User: The target is a DUF4440 domain-containing protein from Burkholderiaceae. Its site mixes oily side chains with charged and polar ones across helix, strands and loops. How can an 80-residue minibinder cover the oily parts without stranding polar groups away from water?

Target: MNEADVQQEVIRLEQARCRALIEADIGSLEKLVSDDVVHVHANGKTDDKAAYLSMVEKQIRFLEASRQELDVRVYGDAAIATGRLDQVIELKQTAQRINMHVMTTQVWVKRDAIWQQVSQSQCQIGGFDLDTQLVGNPRH

Starting binder: SIEEDLYDLKYGMDIAAFVIDQGDEEQEKAFVKNAKKAFNRILDKYKDDPDVDLDEAREEFNDALEEFEEKVEERRERRR

The two are predicted to dock like this:
């Protein structure tokens, strides 16, 4: 698989991860992230695979997760994906919605011909919104 | 389990503490109100379970709420 093919595959896998978040598709997420994954959230909280999957299953509903552009750099069996991620999440226990705008850096690794995400870090790009009454009061 | 329900609630409180960095005291008050409502639903869910210590659950939630308020104040200080 040449570099352009790897770049396209990583972009496809990240789009699948975003779709799996929105659909709460735990089975797909289990395949997309490695057993040794580390997810660093914008607040600095670090999740392993079990905590990451639990987050999607029990704590957070993803209403939107969108990529505009994703820059993928290939280094043998590793690829680094950098780009903006815009998300709308809902905290399941309190029903509060948050608009999140982040820059992410991800590491994907190929093992046994399978690419999986081994790391993601998020950096806040602007203010986040927490609306306890309605998601996007001026946005509805 | 009550332990899982409390963990799930506290997970959201940690995220909310990060987001309330705009100095908006109304958002903080509204979140605290909703977190208390969610905790009351947890208490109601387990009110008749003889194996659940509801006083211990209340202590755990109160500790989490205090931690939330500390985190929000720390973020406000960094932004001032």

Reply: It has to match both shape and polarity. All structures and outcomes here are computed, not measured. Each step is compared with the parent sequence, the best design so far, which stays until a variant outranks it.

User: What happens with binder mutations valine 19 to isoleucine, alanine 30 to asparagine and alanine 35 to threonine?

Reply: Val19, on helix 1, rests against target Ile98, Phe128 and Leu130. On helix 2, Ala30 meets target Thr132 and Ala35 grazes Thr94. The variant ranks lower. Ile19 loses Leu130, and binder Ile15 and Phe31 lose target Leu91 and Thr94, respectively, so the added bulk may disturb the fit.

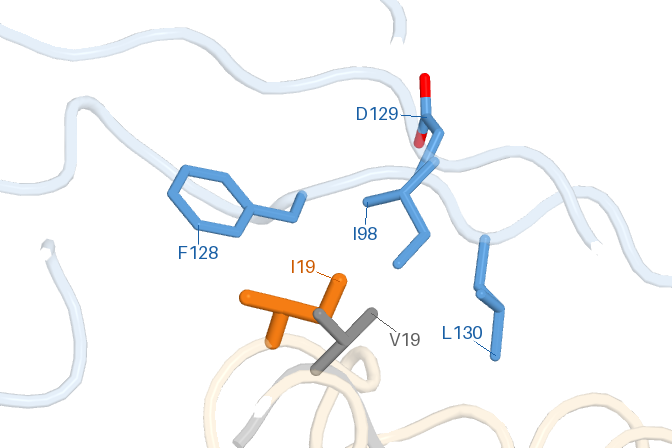
Valine 19 to isoleucine beside target Ile98, Phe128 and Leu130, with old side chains gray, new ones orange and target residues blue. Each close-up shows one of several predicted models, with close polar atoms joined by dashes; only those that persist from model to model count as bonds in the text.

User: And aspartate 8 to glutamate, leucine 9 to alanine and alanine 38 to glycine?

Reply: Asp8 lies against target Lys58, Gln59 and Gln93, hydrogen-bonding to Gln59. Leu9 contacts that same Gln93, and Ala38 brushes it. This step ranks lower, with no reliable binding mode. Glutamate keeps the charge but may overreach, while the smaller residues offer less packing.

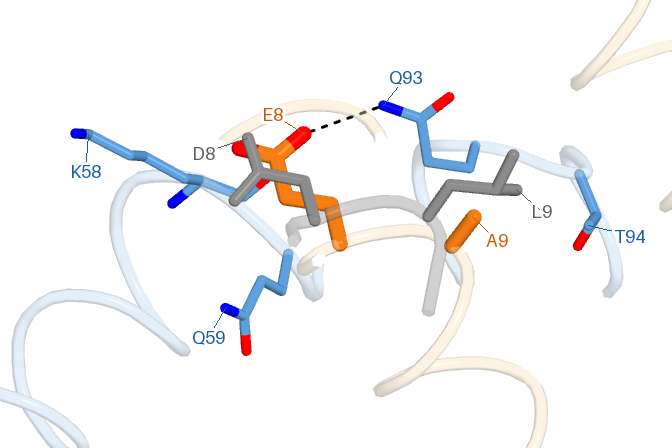
Aspartate 8 to glutamate and leucine 9 to alanine near target Lys58, Gln59 and Gln93.

User: What about isoleucine 15 to alanine, alanine 16 to isoleucine and arginine 41 to isoleucine?

Reply: Ile15 covers target Ile60 and Leu91, Ala16 skims Leu91, and Arg41 hydrogen-bonds to the target's Gln93 backbone. The result ranks lower and cannot be placed confidently. Ala15 probably leaves an oily patch underfilled, and isoleucine's side chain cannot replace arginine's hydrogen bond.

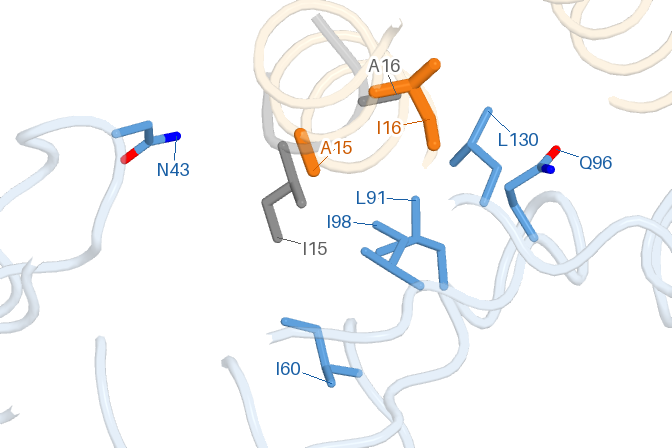
Alanine 16 to isoleucine and isoleucine 15 to alanine near target Ile60 and Leu91.

User: How do leucine 9 to glycine, aspartate 14 to tyrosine and phenylalanine 31 to methionine fare?

Reply: Leu9 contacts target Gln93, Asp14 grazes Asn43, and Phe31 leans on Thr94 and Gln96. Together the mutations rank much lower, leaving the binding mode uncertain. Glycine may weaken helix 1, and flexible methionine may substitute poorly for a flat ring.

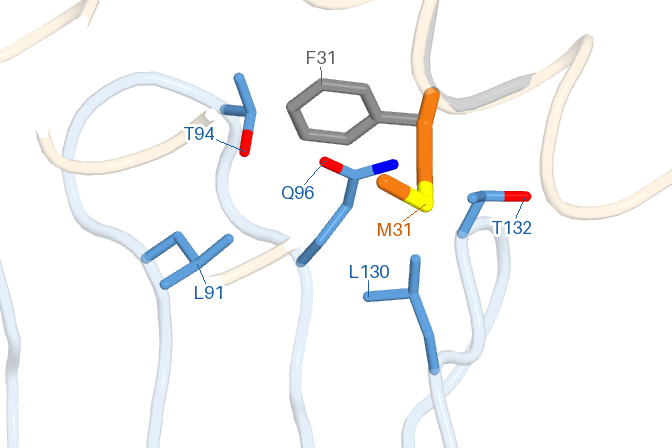
Phenylalanine 31 to methionine near target Thr94 and Gln96, with the variant overlaid on the parent's pose.

User: What of tyrosine 11 to phenylalanine, aspartate 14 to leucine and alanine 16 to glycine?

Reply: Tyr11 lies against target Lys45, Met55 and Gln59 and hydrogen-bonds to Asp47. Asp14 and Ala16 lightly touch target Asn43 and Leu91. The variant ranks lower, without a dependable placement. The missing hydroxyl could matter, but so could a helix-loosening glycine.

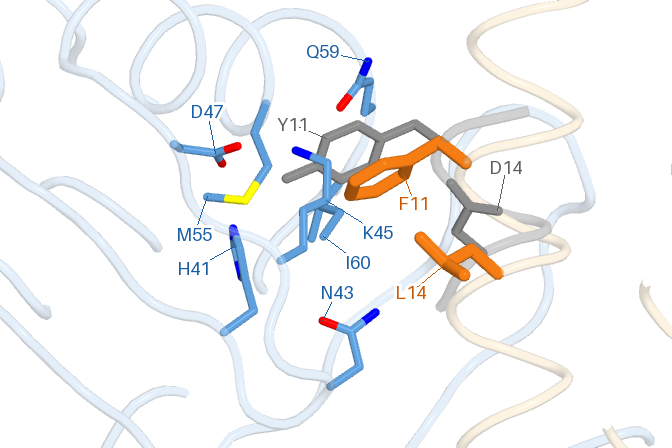
Tyrosine 11 to phenylalanine and aspartate 14 to leucine near target Asn43, Asp47 and Met55.

User: And tyrosine 7 to threonine, isoleucine 15 to tyrosine and alanine 30 to asparagine?

Reply: Tyr7 skims target Gln59, Ile15 covers Ile60 and Leu91, and Ala30 meets Thr132. The ranking is essentially unchanged, so the parent sequence stays. Tyr15 also reaches target Ile89, Ile98 and Met100 and hydrogen-bonds to His41, while Thr7 and Asn30 make only light contact. A ring appears to fit here, though the other mutations could mask any benefit.

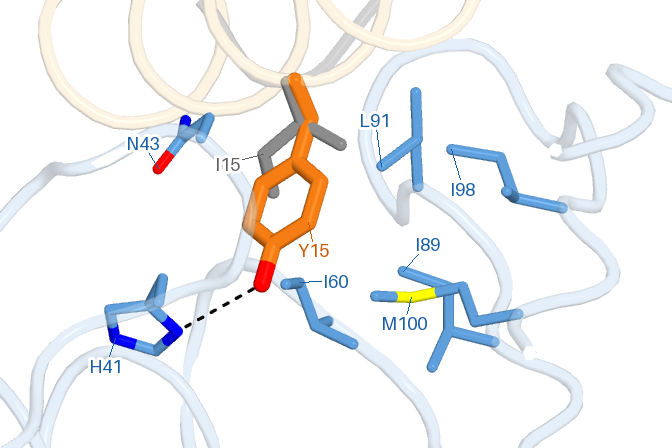
Isoleucine 15 to tyrosine among target His41, Ile60, Ile89, Leu91, Ile98 and Met100.

User: What about isoleucine 15 to lysine, phenylalanine 31 to leucine and asparagine 34 to leucine?

Reply: Ile15 sits on target Ile60 and Leu91. Phe31 presses on target Thr94 and Gln96, which Asn34 only brushes. This combination ranks lower, and no convincing complex emerges. Burying lysine's charge among oily residues is probably costly, and Leu31 lacks the ring's broad face.

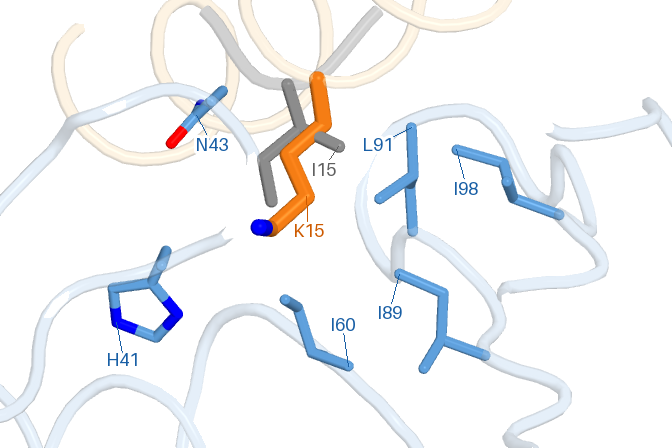
Isoleucine 15 to lysine near target Ile60, Ile89 and Leu91.

User: How about aspartate 21 to alanine, asparagine 34 to alanine and arginine 75 to tyrosine?

Reply: Asp21 and Arg75, the latter on helix 3, have no lasting target contact, and Asn34 brushes target Thr94 and Gln96. The variant ranks higher and becomes the parent sequence. Ala21 stays clear, Ala34 keeps the light contacts, and Tyr75 grazes target Asn43. Elsewhere, binder Tyr7 settles against target Gln59, and binder Gln22 hydrogen-bonds to target Gln124. The alanines may steady their helices, though no mutation is tested alone.

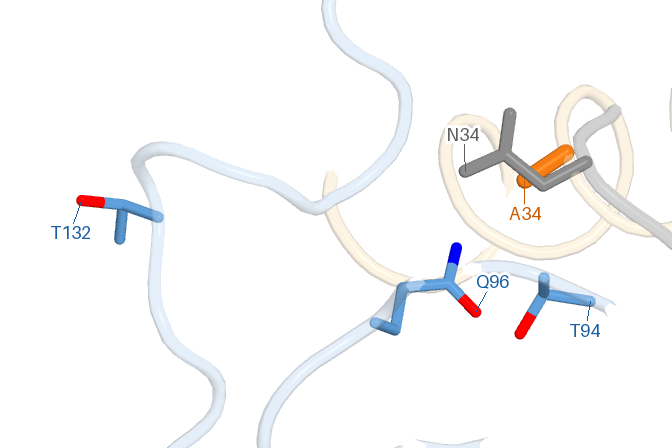
Asparagine 34 to alanine beside target Thr94 and Gln96.

User: What do tyrosine 11 to asparagine, isoleucine 15 to tryptophan and alanine 34 to glutamine do?

Reply: Tyr11 spans target Lys45, Met55, Gln59 and Ile60 and bonds to Asp47. Ile15 covers target Ile60 and Leu91, and Ala34 skims Thr94 and Gln96. They rank lower than the parent sequence. Trp15 reaches target His41, Asn43, Ile89, Leu91 and Met100, but Asn11 and Gln34 make only glancing contacts. Losing tyrosine's broad coverage plausibly outweighs anything tryptophan adds.

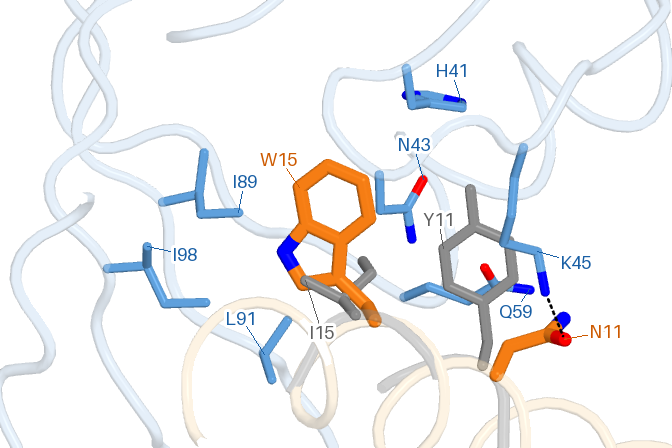
Isoleucine 15 to tryptophan and tyrosine 11 to asparagine near target His41, Lys45, Gln59 and Leu91.

User: And glutamine 22 to methionine, alanine 34 to asparagine and tyrosine 75 to arginine?

Reply: Gln22 hydrogen-bonds to target Gln124 and the Phe128 backbone. Ala34 lightly touches target Thr94 and Gln96, and Tyr75 grazes Asn43. The step ranks lower. Met22 lies against target Gln124 without those bonds, Asn34 meets Gln96, and Arg75 loses contact. The lost bonds may be responsible, but two earlier mutations are also undone.

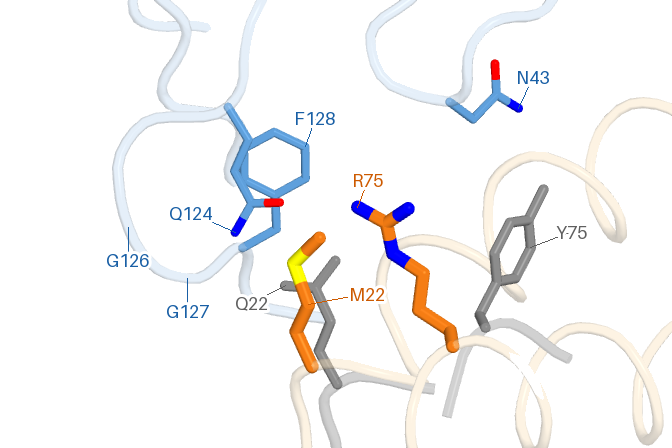
Glutamine 22 to methionine and tyrosine 75 to arginine near target Asn43, Gln124 and Phe128.

User: What about isoleucine 20 to alanine, alanine 30 to glutamine and leucine 54 to phenylalanine?

Reply: Ile20 contacts target Leu130, Ala30 skims Gln96, and Leu54, on helix 3, has no steady target partner. This design ranks much higher and is the new parent sequence. Ala20 and Phe54 make no lasting target contact, and Gln30 just brushes target Gln96 and Leu130. However, binder Phe31 trades target Thr94 for Leu130, binder Ala34 closes onto Thr94, and binder Asp5 hydrogen-bonds to target Gln93. Trimming Ile20 may let helix 2 seat better, while Phe54 could act through the binder's fold.

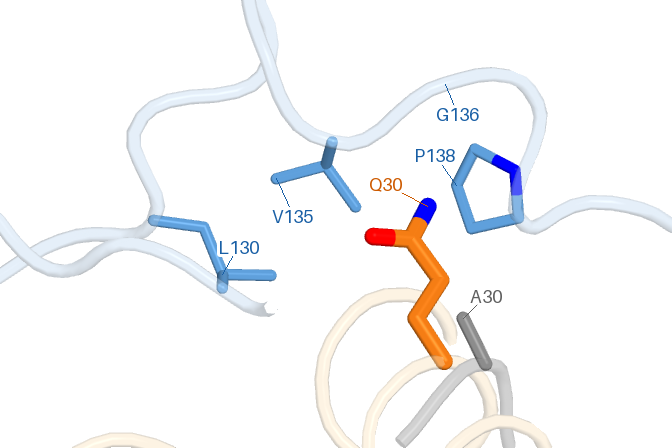
Alanine 30 to glutamine near target Leu130, Val135, Gly136 and Pro138.

User: How do aspartate 8 to leucine, phenylalanine 18 to histidine and glutamine 22 to histidine fare?

Reply: Asp8 hydrogen-bonds to target Gln59 beside Lys58. Phe18 nestles among target Ala42, Asn43, Gln124 and Phe128, and Gln22 bonds to the last two. The variant ranks much lower, with no trustworthy placement. Leucine cannot make aspartate's bond, and the histidines may mimic neither the oily ring nor the amide's reach.

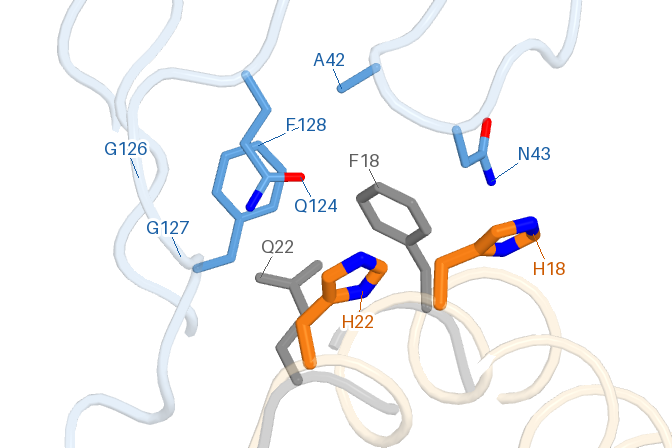
Phenylalanine 18 to histidine and glutamine 22 to histidine near target Gln124 and Phe128, overlaid on the parent's pose.

User: And aspartate 8 to leucine with phenylalanine 18 to leucine and glutamine 27 to lysine?

Reply: Asp8 and Phe18 hold the contacts just described, and Gln27 rests on target Leu130. This too ranks much lower, its binding mode unresolved. Keeping position 18 oily does not rescue the design, but the shared Leu8 could explain both declines.

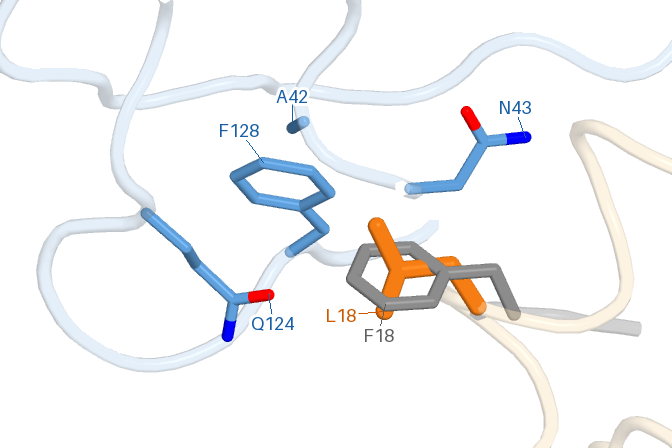
Phenylalanine 18 to leucine among target Ala42, Asn43, Gln124 and Phe128.

User: What of tyrosine 7 to isoleucine, lysine 33 to phenylalanine and alanine 38 to serine?

Reply: Tyr7 grazes target Gln59, Lys33 has no steady contact, and Ala38 sits against target Thr94. The result ranks lower. Ile7 and Phe33 change little in contact. Ser38 hydrogen-bonds to target Gln93, but binder Asp5 and Arg41 each lose a bond to it, suggesting that serine displaces existing partners.

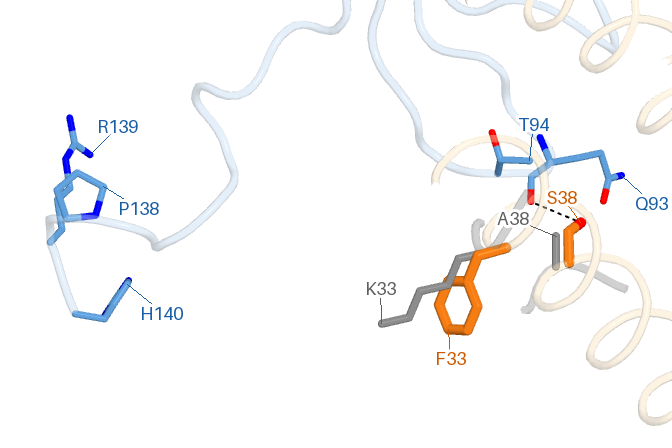
Alanine 38 to serine and lysine 33 to phenylalanine, with target Gln93, Thr94 and Pro138.

User: What about phenylalanine 18 to serine, glutamine 30 to tryptophan and lysine 33 to asparagine?

Reply: Phe18 fills the space by target Ala42, Asn43, Gln124 and Phe128, Gln30 brushes Gln96 and Leu130, and Lys33 has no regular partner. The variant ranks much lower. Trp30 spreads over target Gln96, Leu130 and Gly136 through Pro138, yet Ser18 only skims Asn43 and Phe128. New contacts at the edge apparently cannot repay the loss of that ring.

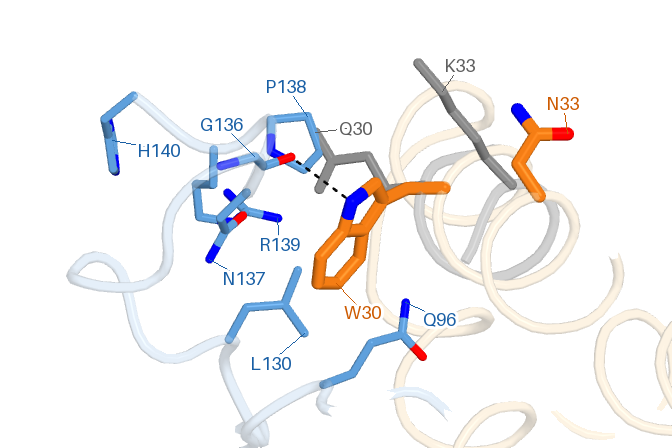
Glutamine 30 to tryptophan and lysine 33 to asparagine near target Leu130, Gly136 and Pro138.

User: And glutamate 4 to aspartate, phenylalanine 31 to aspartate and isoleucine 42 to glutamate?

Reply: Glu4 grazes target Lys58, Phe31 lies on Gln96 and Leu130, and Ile42 brushes Gln93. These mutations rank much lower. Asp4 and Asp31 lose contact, Glu42 still skims target Gln93, and the binder shifts, with helix 3 meeting target Asn43. A small charged group is probably a poor replacement for the ring against Leu130.

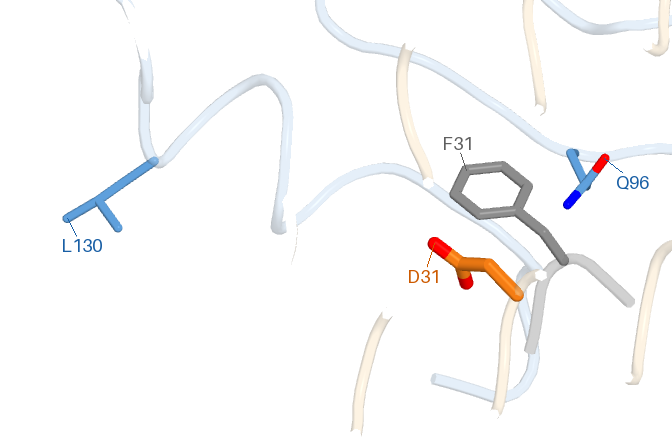
Phenylalanine 31 to aspartate beside target Gln96 and Leu130.

User: Which design comes out best, and what does this target want?

Reply: The best carries isoleucine 20 to alanine, aspartate 21 to alanine, alanine 30 to glutamine, asparagine 34 to alanine, leucine 54 to phenylalanine and arginine 75 to tyrosine. It ranks much higher than the start, with a confidently predicted interface.

Best binder: SIEEDLYDLKYGMDIAAFVAAQGDEEQEKQFVKAAKKAFNRILDKYKDDPDVDFDEAREEFNDALEEFEEKVEEYRERRR

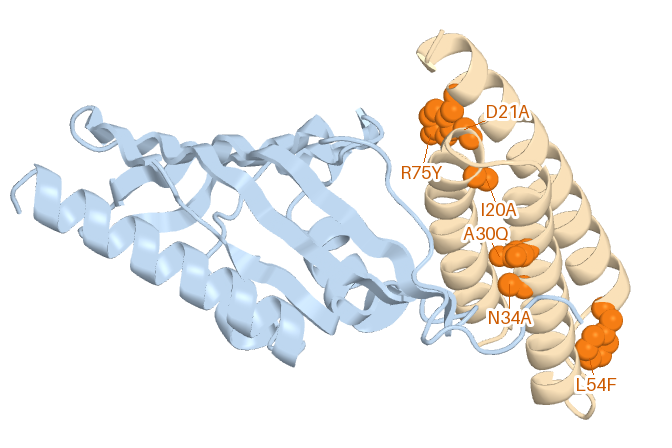
The final complex, with target pale blue, binder pale orange and side chains differing from the start as orange spheres.

Because mutations come in groups, each position's role is an inference. The predictions favor aromatic rings at binder Tyr11, against target Met55 and Ile60; at Phe18, against target Ala42 and Phe128; and at Phe31, against target Gln96 and Leu130. Binder Ile15 and Val19 cover the oily strand residues, with tyrosine apparently tolerated at 15.

Around these, the predictions favor hydrogen bonds from binder Asp8 to target Gln59, binder Gln22 to target Gln124 and Phe128, and binder Asp5 and Arg41 to target Gln93. Alanine suits binder positions 34 and 38, beside target Thr94. They disfavor shrinking the rings, putting charge at 15 or 31, placing glycine in helices, and gaining new contacts at the expense of established ones.